# A nanobody against a bacterial helix-turn-helix regulator

A tyrosine on one of the target's helices stood at the center of this binding site, with hydrophobic side chains and acidic ones lying around it. The target was a bacterial helix-turn-helix transcriptional regulator, possibly just one domain of it, and the binder was a nanobody. Nothing here was measured at the bench: every structure and every change in binding was a computed prediction.

Target sequence: MARINAKALHEQAMRDDPEYRREYEALEEEYNLVEAMLDARQQAGLTQAQVAERMGVKQPVVAKMEGGKSNVSLDTLKRYAKATGTKIKVEFTRV

Starting nanobody: DVQLQASGGGSVQAGGSLRLSCVASQNISSFNGLGWYRQVPGSQRERVALIYGGGLLYAGSVEGRFTISRDNAKNSIYLQMNNLKPEDSAVYYCRAMGDNFYWGQGTQVTVSS

A model of the two together, with the target as the first chain:
């Protein structure tokens, strides 16, 4: 579980604590994916159950993907994108 | 159906402070994410601050100046905005993420030079 400092010391921890920085960035990356998935489904006007049907899976599978704790394979993510009428675009940014 | 009511916006001089509040119609502990977004006319909404996964995430442009917090007893989330800059002027929205996501109505923040 990522640890996030709620106080004004966040900037210092990002500079000075590599474990804190790694956890923060991992949490941010996880949320970015979850948000993109939820936005894609909402823009398509679909429920989790409707996406699951299009993917050929049970609704709890979609709920777990959208909850962010799932280790989603690229193939599964492509199927989610197809079910919501979207395509995946991936960028690696220099750190 | 989840309702979110944001308030606390207003006009302030650069360097000033404001505190935004967002009250939910149901228990906020049931949401996976709670956050503040902002939108300048003609642009997409951008994420400002987020409570997610037991942690707090901030946009780089507000880091160190803004603080998101929650009060489960009052079903409320807050955004404390310090050292405000003209580029912080926007309509601010709260957002809750559960099995779907929900938006509050916006509250205007205007920061004058």
């Amino acid at each position: 579980m990522a640890r996030i400092n709620a106080k004004a010391l966040h900037e210092q921890a990002m500079r000075d604590d590599p474990e804190y920085r790694r956890e923060y960035e991992a949490l941010e990356e996880e949320y970015n994916l979850v948000e993109a998935m939820l936005d894609a489904r909402q823009q398509a006007g679909l429920t989790q159950a409707q996406v699951a049907e299009r993917m050929g899976v049970k609704q709890p599978v979609v709920a777990k993907m959208e909850g962010g704790k799932s280790n989603v394979s690229l193939d599964t993510l492509k199927r989610y994108a197809k079910a919501t009428g979207t395509k995946i675009k991936v960028e690696f940014t220099r750190v | 159906d989840v309702q979110l009511q944001a308030s606390g916006g207003g006009s302030v001089q650069a360097g000033g402070s404001l505190r935004l509040s967002c009250v939910a119609s149901q228990n906020i502990s049931s949401f996976n994410g709670l956050g503040w977004y902002r939108q300048v006319p003609g642009s997409q909404r951008e994420r400002v601050a987020l409570i997610y996964g037991g942690g707090l995430l901030y946009a780089g442009s507000v880091e160190g100046r803004f603080t998101i917090s929650r009060d489960n007893a009052k079903n409320s989330i807050y955004l404390q905005m310090n050292n405000l800059k003209p580029e912080d002027s926007a309509v601010y929205y709260c957002r809750a993420m559960g099995d779907n996501f929900y938006w509050g109505q916006g509250t205007q923040v205007t920061v004058s030079s």

Residues were numbered sequentially along each chain, not by an antibody scheme. The central tyrosine was the target's Tyr31. In the starting model, the binder's Tyr37 hydrogen-bonded to it, and the binder's Arg47, Leu50, Tyr52 and Met97 gathered around it. To one side, CDR2 covered the target's Tyr24, Leu27, Glu28 and Glu30. To the other, CDR3 reached the target's Leu38, Asp39 and Arg41. Each mutant was built on the running best and compared with it, and every replacement was in the binder.

## 1. L57M and F101Y

With L57M and F101Y together, computed binding went down. In CDR2, the binder's Met57 lay against the same target residues as the leucine had: Tyr24, Leu27 and Glu28. In CDR3, Tyr101 kept the contact with the target's Leu38, gave up Asp39 and made a backbone hydrogen bond to Gln42. Some contacts also appeared elsewhere, so the interface offered no clear reason for the decline. The starting design remained the running best.

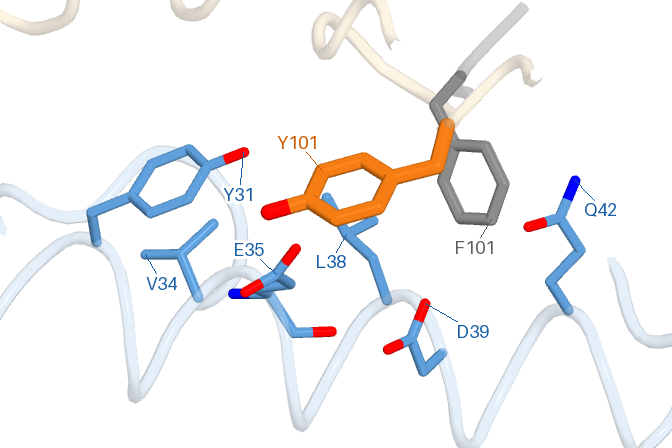
F101Y is shown near the target's Leu38, Asp39 and Gln42, with the old side chain gray, the new one orange and target residues blue. These views use one predicted model apiece and draw its polar contacts as dashes; the text follows the consensus of the predictions, so the two can differ.

## 2. D99G

D99G, in CDR3, lowered computed binding. The binder's Asp99 had bonded to the target's Arg41 through its backbone, and glycine kept that bond while adding one to Gln48. The contacts therefore did not explain the result. Perhaps glycine loosened the loop, or a negative charge near the arginine had been useful. The replacement was dropped.

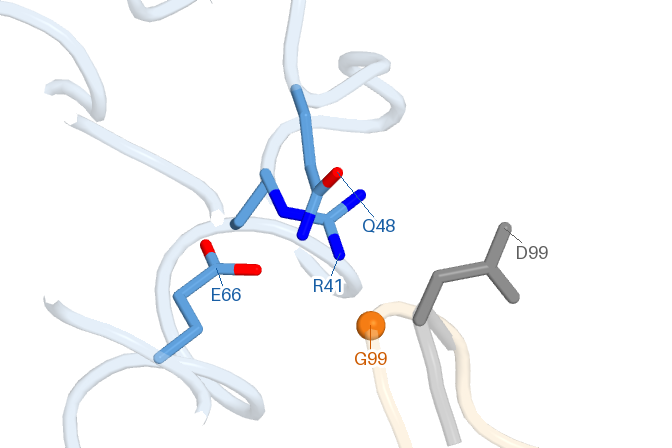
D99G is shown with the target's Arg41, Gln48 and Glu66.

## 3. L50I and G55P

The CDR2 pair L50I and G55P also sent computed binding down. The binder's Ile50 still rested against the target's Tyr31, and Pro55 pressed on the target's Leu27, which glycine had only grazed. More contact had not made a better design. Proline restricts the backbone and may have strained the loop, though its effect could not be separated from that of the isoleucine. Neither was kept.

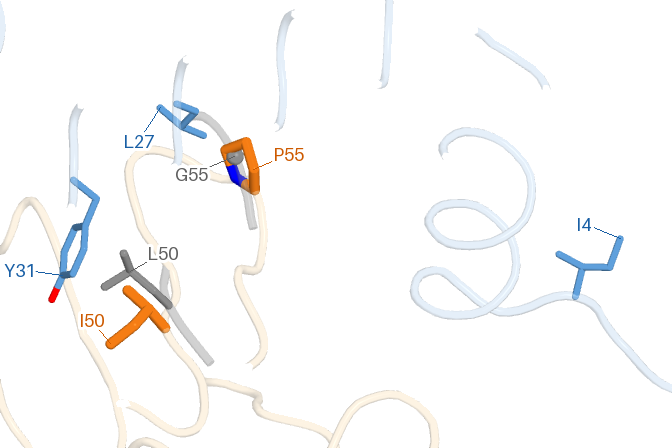
G55P and L50I are shown with the target's Ile4, Leu27 and Tyr31.

## 4. Y52F and M97I

Computed binding fell with Y52F and M97I. The binder's Tyr52, in CDR2, had spread its ring over the target's Leu27, Glu30 and Tyr31 and hydrogen-bonded to Glu30. Phenylalanine kept the packing and added Val34, but had no hydroxyl for the bond. In CDR3, the shorter Ile97 touched the target's Tyr31 but no longer reached Val34 and Leu38, as methionine had. Either loss could have mattered, and the pair was set aside.

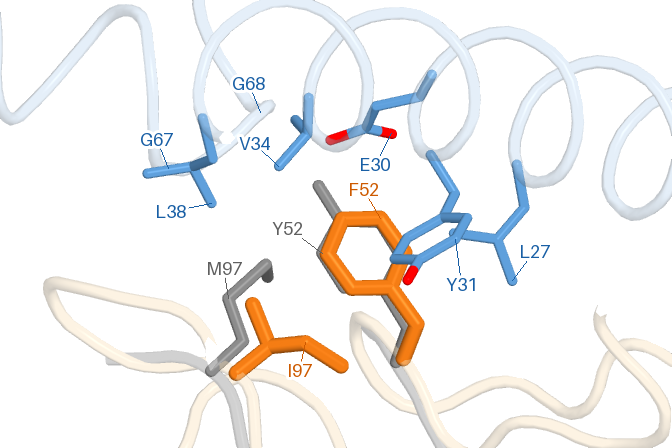
Y52F and M97I are shown with the target's Leu27, Glu30, Tyr31, Val34 and Leu38.

## 5. G54I, L56S and L57P

This mutant combined G54I, L56S and L57P in CDR2, and computed binding dropped sharply. The nanobody could not be placed reliably on the target, so there were no new contacts to read. The binder's Gly54 and Leu56 had hardly engaged the target, whereas Leu57 had covered the target's Tyr24, Leu27 and Glu28. Losing that leucine, or reshaping the loop, was a plausible cause. The mutant was discarded.

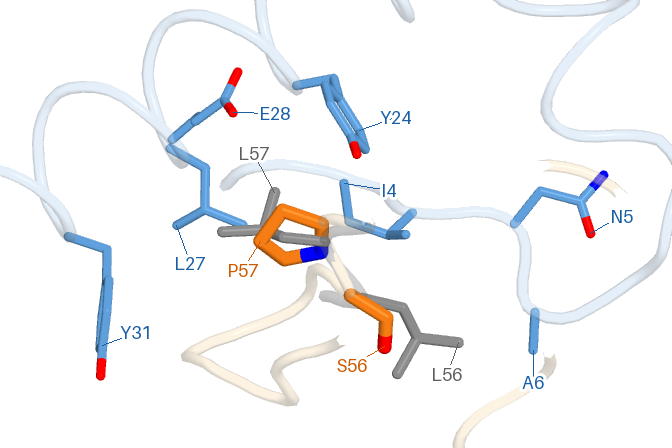
L57P and L56S are laid onto the earlier design's pose, beside the target's Tyr24, Leu27 and Glu28.

## 6. Y52W and G54N

Y52W with G54N took computed binding down. The binder's Trp52 still hydrogen-bonded to the target's Glu30 and lay against Leu27 and Tyr31. It gained Val34 but stopped packing against Glu30, while the binder's Met97 lost its own contact with Val34. Asn54, like the glycine, found no lasting partner. The larger ring may have crowded its neighbors, and the running best did not change.

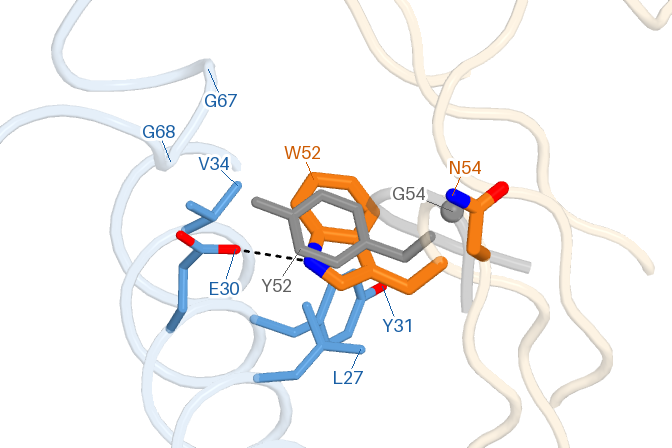
Y52W and G54N are shown with the target's Leu27, Glu30, Tyr31 and Val34.

## 7. Y52E, L57W and F101Y

A steep fall in computed binding followed Y52E, L57W and F101Y. No dependable model of the complex emerged. On the earlier pose, the binder's Glu52 would have put a negative charge beside the target's Glu30, and Trp57 would have needed extra room around the target's Tyr24 and Leu27. These were only possible explanations, since Tyr101 had come along too. None was carried forward.

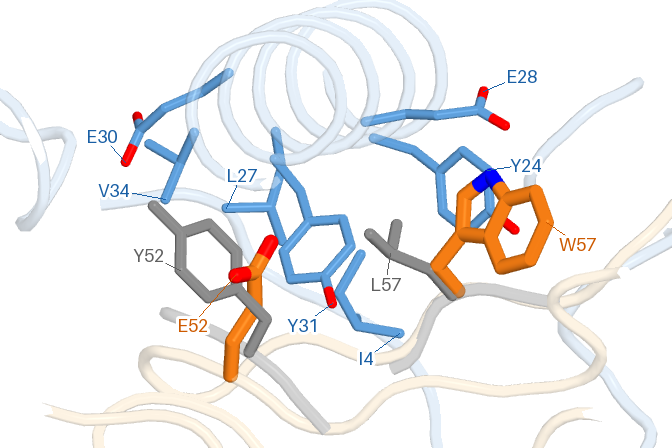
Y52E and L57W are laid onto the earlier design's pose, near the target's Tyr24, Leu27, Glu30 and Tyr31.

## 8. G54M, R95K and D99N

G54M, R95K and D99N brought computed binding far down. The binder's Arg95, in CDR3, had formed salt bridges with the target's Glu35 and Asp39, but lysine held only Glu35. Arginine's broad guanidinium group can span neighboring carboxylates more easily than lysine's amine. Met54 made no stable contact, and Asn99 kept the backbone bond to the target's Arg41 while touching Gln48. The missing salt bridge was the leading suspect, though it was not tested alone. The starting design stayed in place.

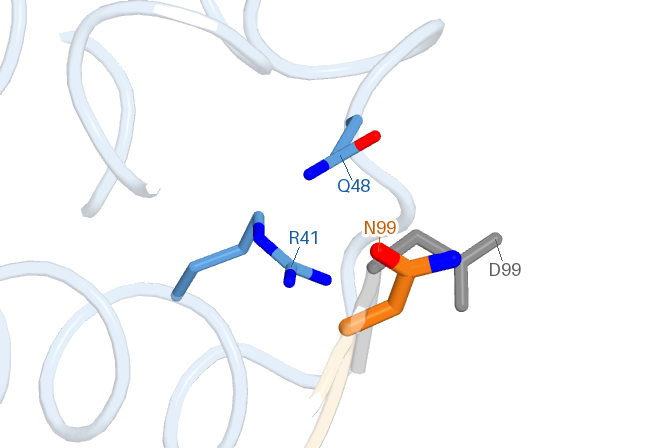
D99N is shown with the target's Arg41 and Gln48.

## 9. L57Y

On its own, L57Y made computed binding go down heavily. The binder's leucine had fitted against the target's Tyr24, Leu27 and Glu28, and with tyrosine the binding position became uncertain. The bulkier ring may have been hard to accommodate in this background, but there were no trustworthy contacts to confirm it. This mutant was not kept.

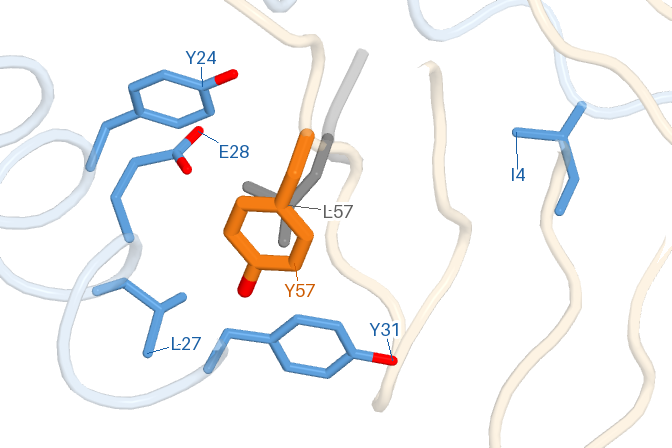
L57Y is shown with the target's Tyr24, Leu27, Glu28 and Tyr31.

## 10. L57Y and N100D

When L57Y was paired with N100D, computed binding went up. The binder's Tyr57 lay against the target's Tyr24 and Glu28 and hydrogen-bonded to the backbone of Tyr24. In CDR3, Asn100 had only brushed the target's Arg41, whereas Asp100 formed a salt bridge with it. The binder's Asp99 lost its backbone bond to that arginine, and Phe101 lost touch with the target's Asp39.

This mutant differed from the previous one only by N100D, so the aspartate made the difference when Tyr57 was present. Its charge pairing may have steadied the complex enough for the tyrosine to settle. Both replacements entered the new running best.

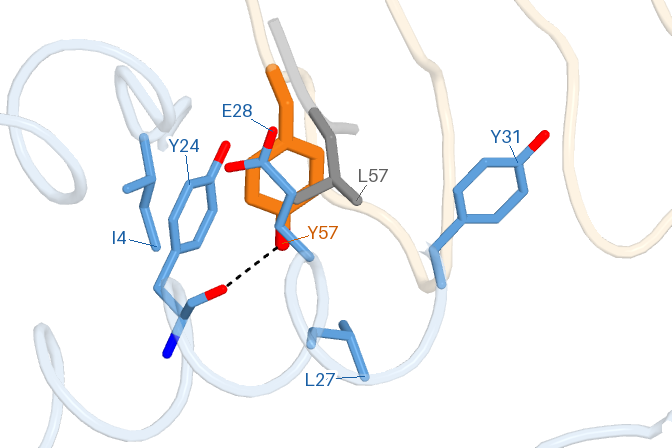
L57Y is shown among the target's Tyr24, Leu27, Glu28 and Tyr31.

## 11. N32H and Y52N

Computed binding went far down with N32H and Y52N. The prediction gave no reliable placement. The binder's Asn32, in CDR1, had held no consistent contact, while Tyr52 had covered the target's Leu27, Glu30 and Tyr31. A small polar asparagine could hardly have replaced that ring, which made position 52 the likelier cause. Both were dropped.

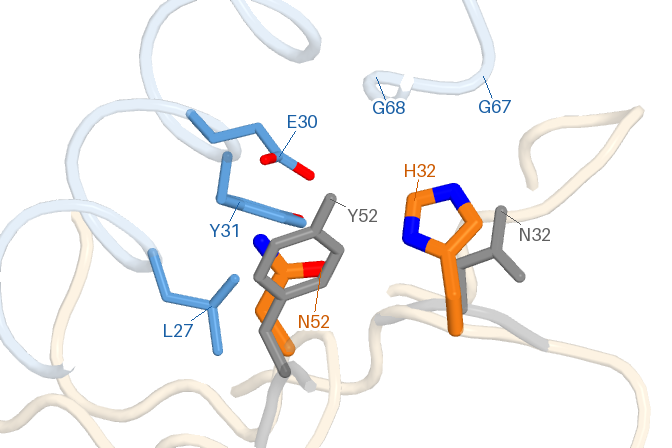
Y52N and N32H are laid onto the earlier design's pose, near the target's Leu27, Glu30 and Tyr31.

## 12. G55S

The single replacement G55S produced a large drop in computed binding. The binder's Gly55 had only skimmed the target's Tyr24, yet with serine the complex could not be modelled with confidence. So faint a contact did not account for the result. The CDR2 loop, as it then stood, may have depended on glycine's flexibility. The running best kept its glycine.

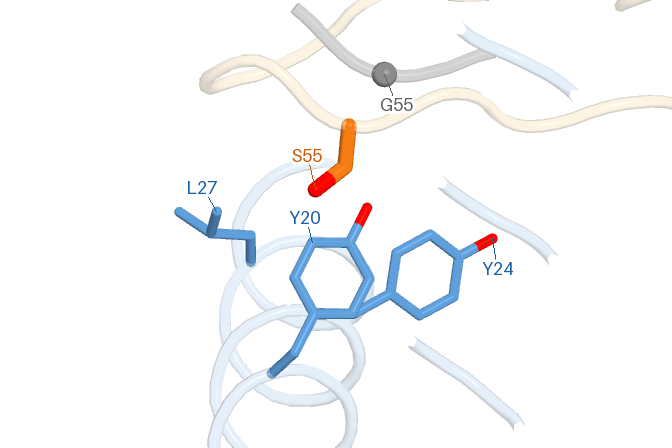
G55S is shown with the target's Tyr20, Tyr24 and Leu27.

## 13. G33A and G53K

G33A and G53K together raised computed binding. Both binder glycines had been at the very edge of contact. In CDR1, Ala33 now set its methyl group against the target's Tyr31. In CDR2, Lys53 lay along the target's Leu27, formed a salt bridge with Glu30 and hydrogen-bonded to the backbone of Gly67. Lysine seemed well matched, with a hydrocarbon stem for the leucine and a positive tip for the glutamate. The binder's Asp99 also regained its bond to the target's Arg41. The credit could not be divided, and the pair became part of the running best.

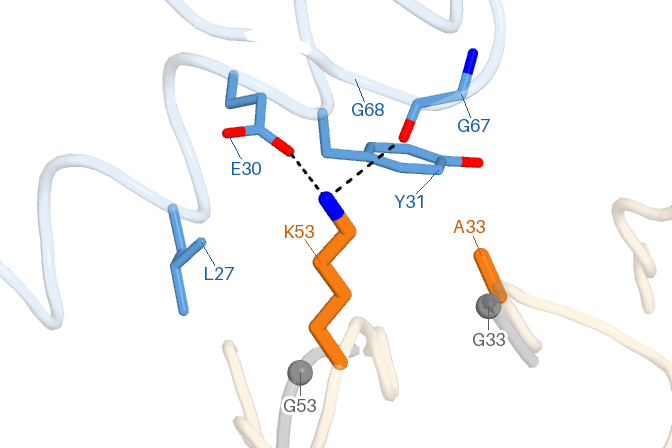
G53K and G33A are shown with the target's Leu27, Glu30, Tyr31 and Gly67.

## 14. Y52I and G55A

With Y52I and G55A, computed binding plunged. The nanobody's position on the target was left unresolved. Isoleucine was hydrophobic, but lacked both the flat ring of the binder's Tyr52 and its hydroxyl for the target's Glu30. Alanine also added a side chain where serine had just fared badly. Either might have been responsible, and neither was retained.

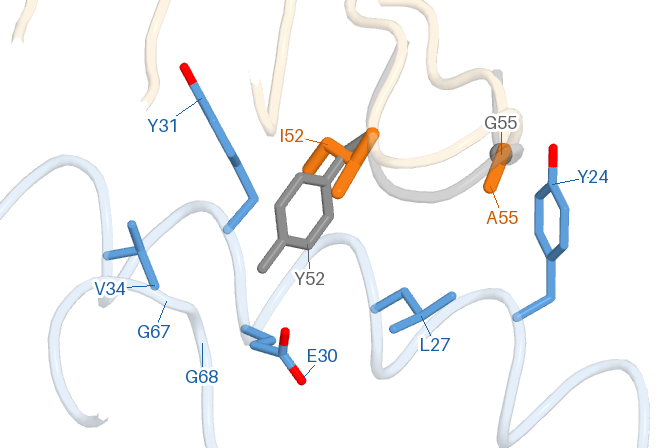
Y52I and G55A are laid onto the earlier design's pose, near the target's Tyr24, Leu27, Glu30 and Tyr31.

## 15. Y52K and L56I

Y52K plus L56I cut computed binding severely. Again no convincing complex was predicted. In principle the binder's Lys52 could have paired with the target's Glu30, but it offered no ring for Leu27 and Tyr31. The binder's Leu56 had bonded to the target's Tyr24 through its backbone, which a branched isoleucine might have disturbed. The running best was unchanged.

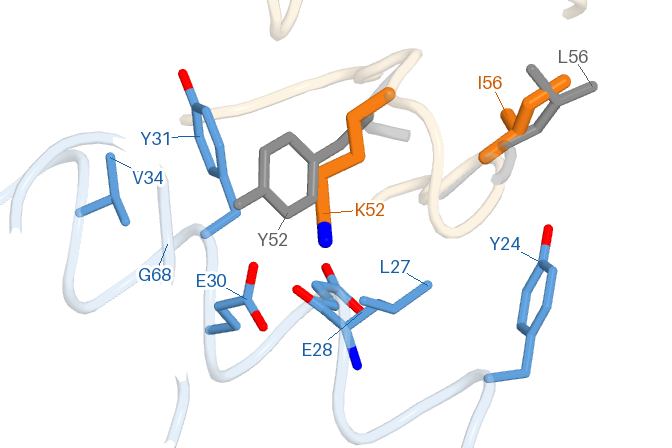
Y52K and L56I are laid onto the earlier design's pose, near the target's Tyr24, Leu27, Glu30 and Tyr31.

## 16. S30T and Y57F

S30T and Y57F left computed binding about level. Position 30 of the binder, in CDR1, had no regular partner as either serine or threonine. Phe57 lost the hydrogen bond to the backbone of the target's Tyr24, but kept the packing against Tyr24 and Glu28 and added Leu27. This suggested that the hydroxyl was dispensable, or that the added packing made up for it. The running best kept Ser30 and Tyr57.

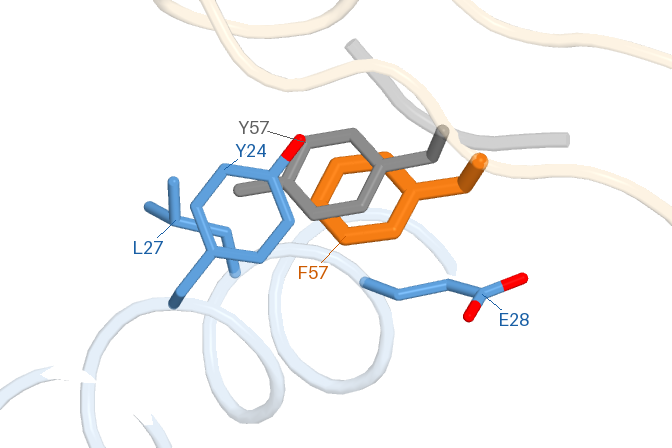
Y57F is shown with the target's Tyr24, Leu27 and Glu28.

## 17. Y52N and F101L

For Y52N with F101L, computed binding went down a long way. The nanobody shifted on the target. The binder's Asn52 hydrogen-bonded to the target's Tyr31, but the former packing and the bond to Glu30 were gone. Leu101 kept the target's Leu38 and the backbone bond to Gln42, while trading Tyr31 and Glu35 for side-chain contact with Arg41 and Gln42.

The disturbance spread. The binder's Ala33 and Tyr37 lost their interactions with the target's Tyr31, and Lys53 lost its salt bridge to the target's Glu30. New contacts from the binder's Arg47 and Tyr57 evidently did not compensate. One or both of the replaced rings had probably held the nanobody in register, and the mutant was set aside.

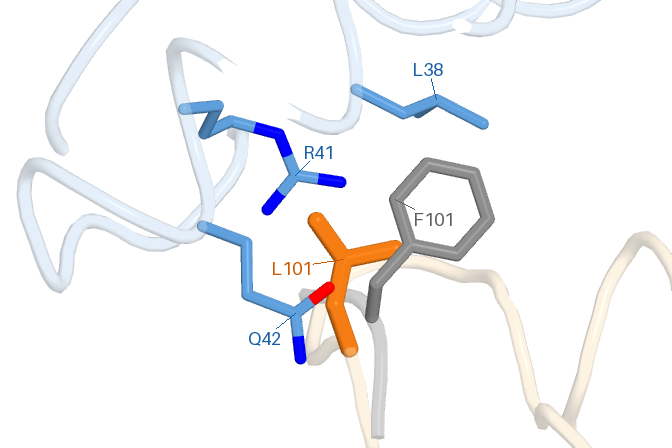
F101L is shown with the target's Leu38, Arg41 and Gln42, with the old binder laid onto the new pose.

## 18. G55S, L56Y and M97L

Computed binding rose with G55S, L56Y and M97L. The binder's Ser55 now rested against the target's Tyr24, and Tyr56 preserved the backbone bond to that residue. Leu97 only grazed the target's Val34, Leu38 and Glu66, where methionine had sat firmly against Val34 and Leu38. The binder's Asp100 exchanged packing for a hydrogen bond with the target's Gln42, and Asp99 lost its bond to Arg41.

These mixed changes did not clearly explain the gain. G55S alone had been very unfavorable in an earlier background, so its effect apparently depended on other residues, perhaps Tyr56 or Lys53. All three replacements joined the running best.

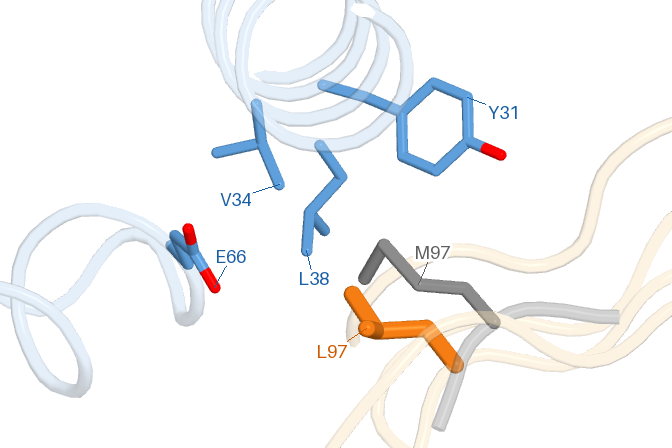
M97L is shown with the target's Tyr31, Val34, Leu38 and Glu66.

## 19. L50V

L50V sent computed binding up. The binder's Val50 touched the target's Tyr31 just as leucine had, and the differences appeared elsewhere. The binder's Asn32 bonded to the backbone of the target's Gly67, while Tyr57 gained contact with Leu27 and a bond to the backbone of Glu28. In CDR3, Phe101 left the target's Tyr31 and Glu35, and Asp100 lost its bond to Gln42. The smaller side chain may have let CDR1 and CDR2 settle closer. Isoleucine, tried earlier with G55P, was no smaller than leucine. Valine was carried forward.

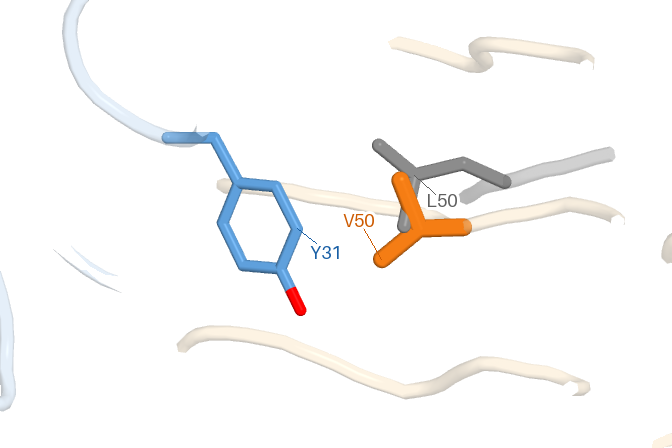
L50V is shown with the target's Tyr31.

## What the predictions favored

That last mutant was the best design overall. It carried G33A, L50V, G53K, G55S, L56Y, L57Y, M97L and N100D. Its computed binding was far above that of the starting nanobody, and its interface was predicted with confidence.

Final nanobody: DVQLQASGGGSVQAGGSLRLSCVASQNISSFNALGWYRQVPGSQRERVAVIYKGSYYYAGSVEGRFTISRDNAKNSIYLQMNNLKPEDSAVYYCRALGDDFYWGQGTQVTVSS

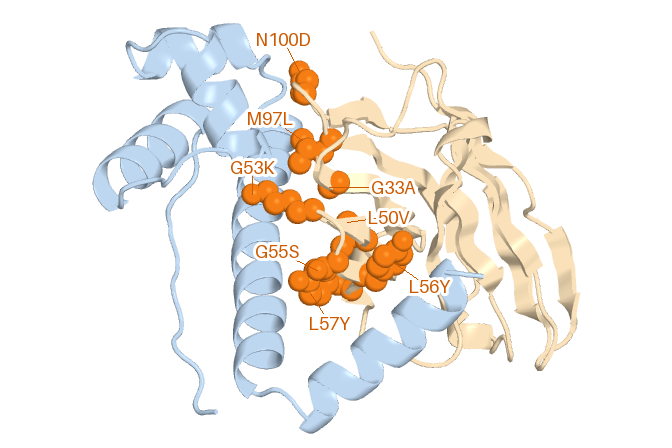
The whole final complex is shown with the target pale blue, the binder pale orange and the side chains that differ from the start as orange spheres.

The predictions favored a close enclosure of the target's Tyr31, with small hydrophobic side chains at binder positions 33 and 50, a hydrogen bond from Tyr37 and the ring of Tyr52. Every mutant that replaced Tyr52 did worse, although each carried other changes too. Toward the target's Tyr24 and Leu27, tyrosine or phenylalanine served at binder position 57 once Asp100 was present. Over the target's Leu38, the final model placed the binder's Leu97 and Phe101.

Around this core, the predictions favored complementary charges. The binder's Arg47 paired with the target's Glu28 and Glu35, Lys53 with Glu30, and Arg95 with Glu35 and Asp39. The binder's Asp100 answered the target's Arg41, though it also lay close to the like-charged Glu66.

The predictions argued against giving up the aromatic ring at binder position 52, and more tentatively against prolines in CDR2, lysine at 95 and glycine at 99. They also warned against judging Ser55 or Tyr57 in isolation, because each fared badly alone and still appeared in the design with the best computed binding.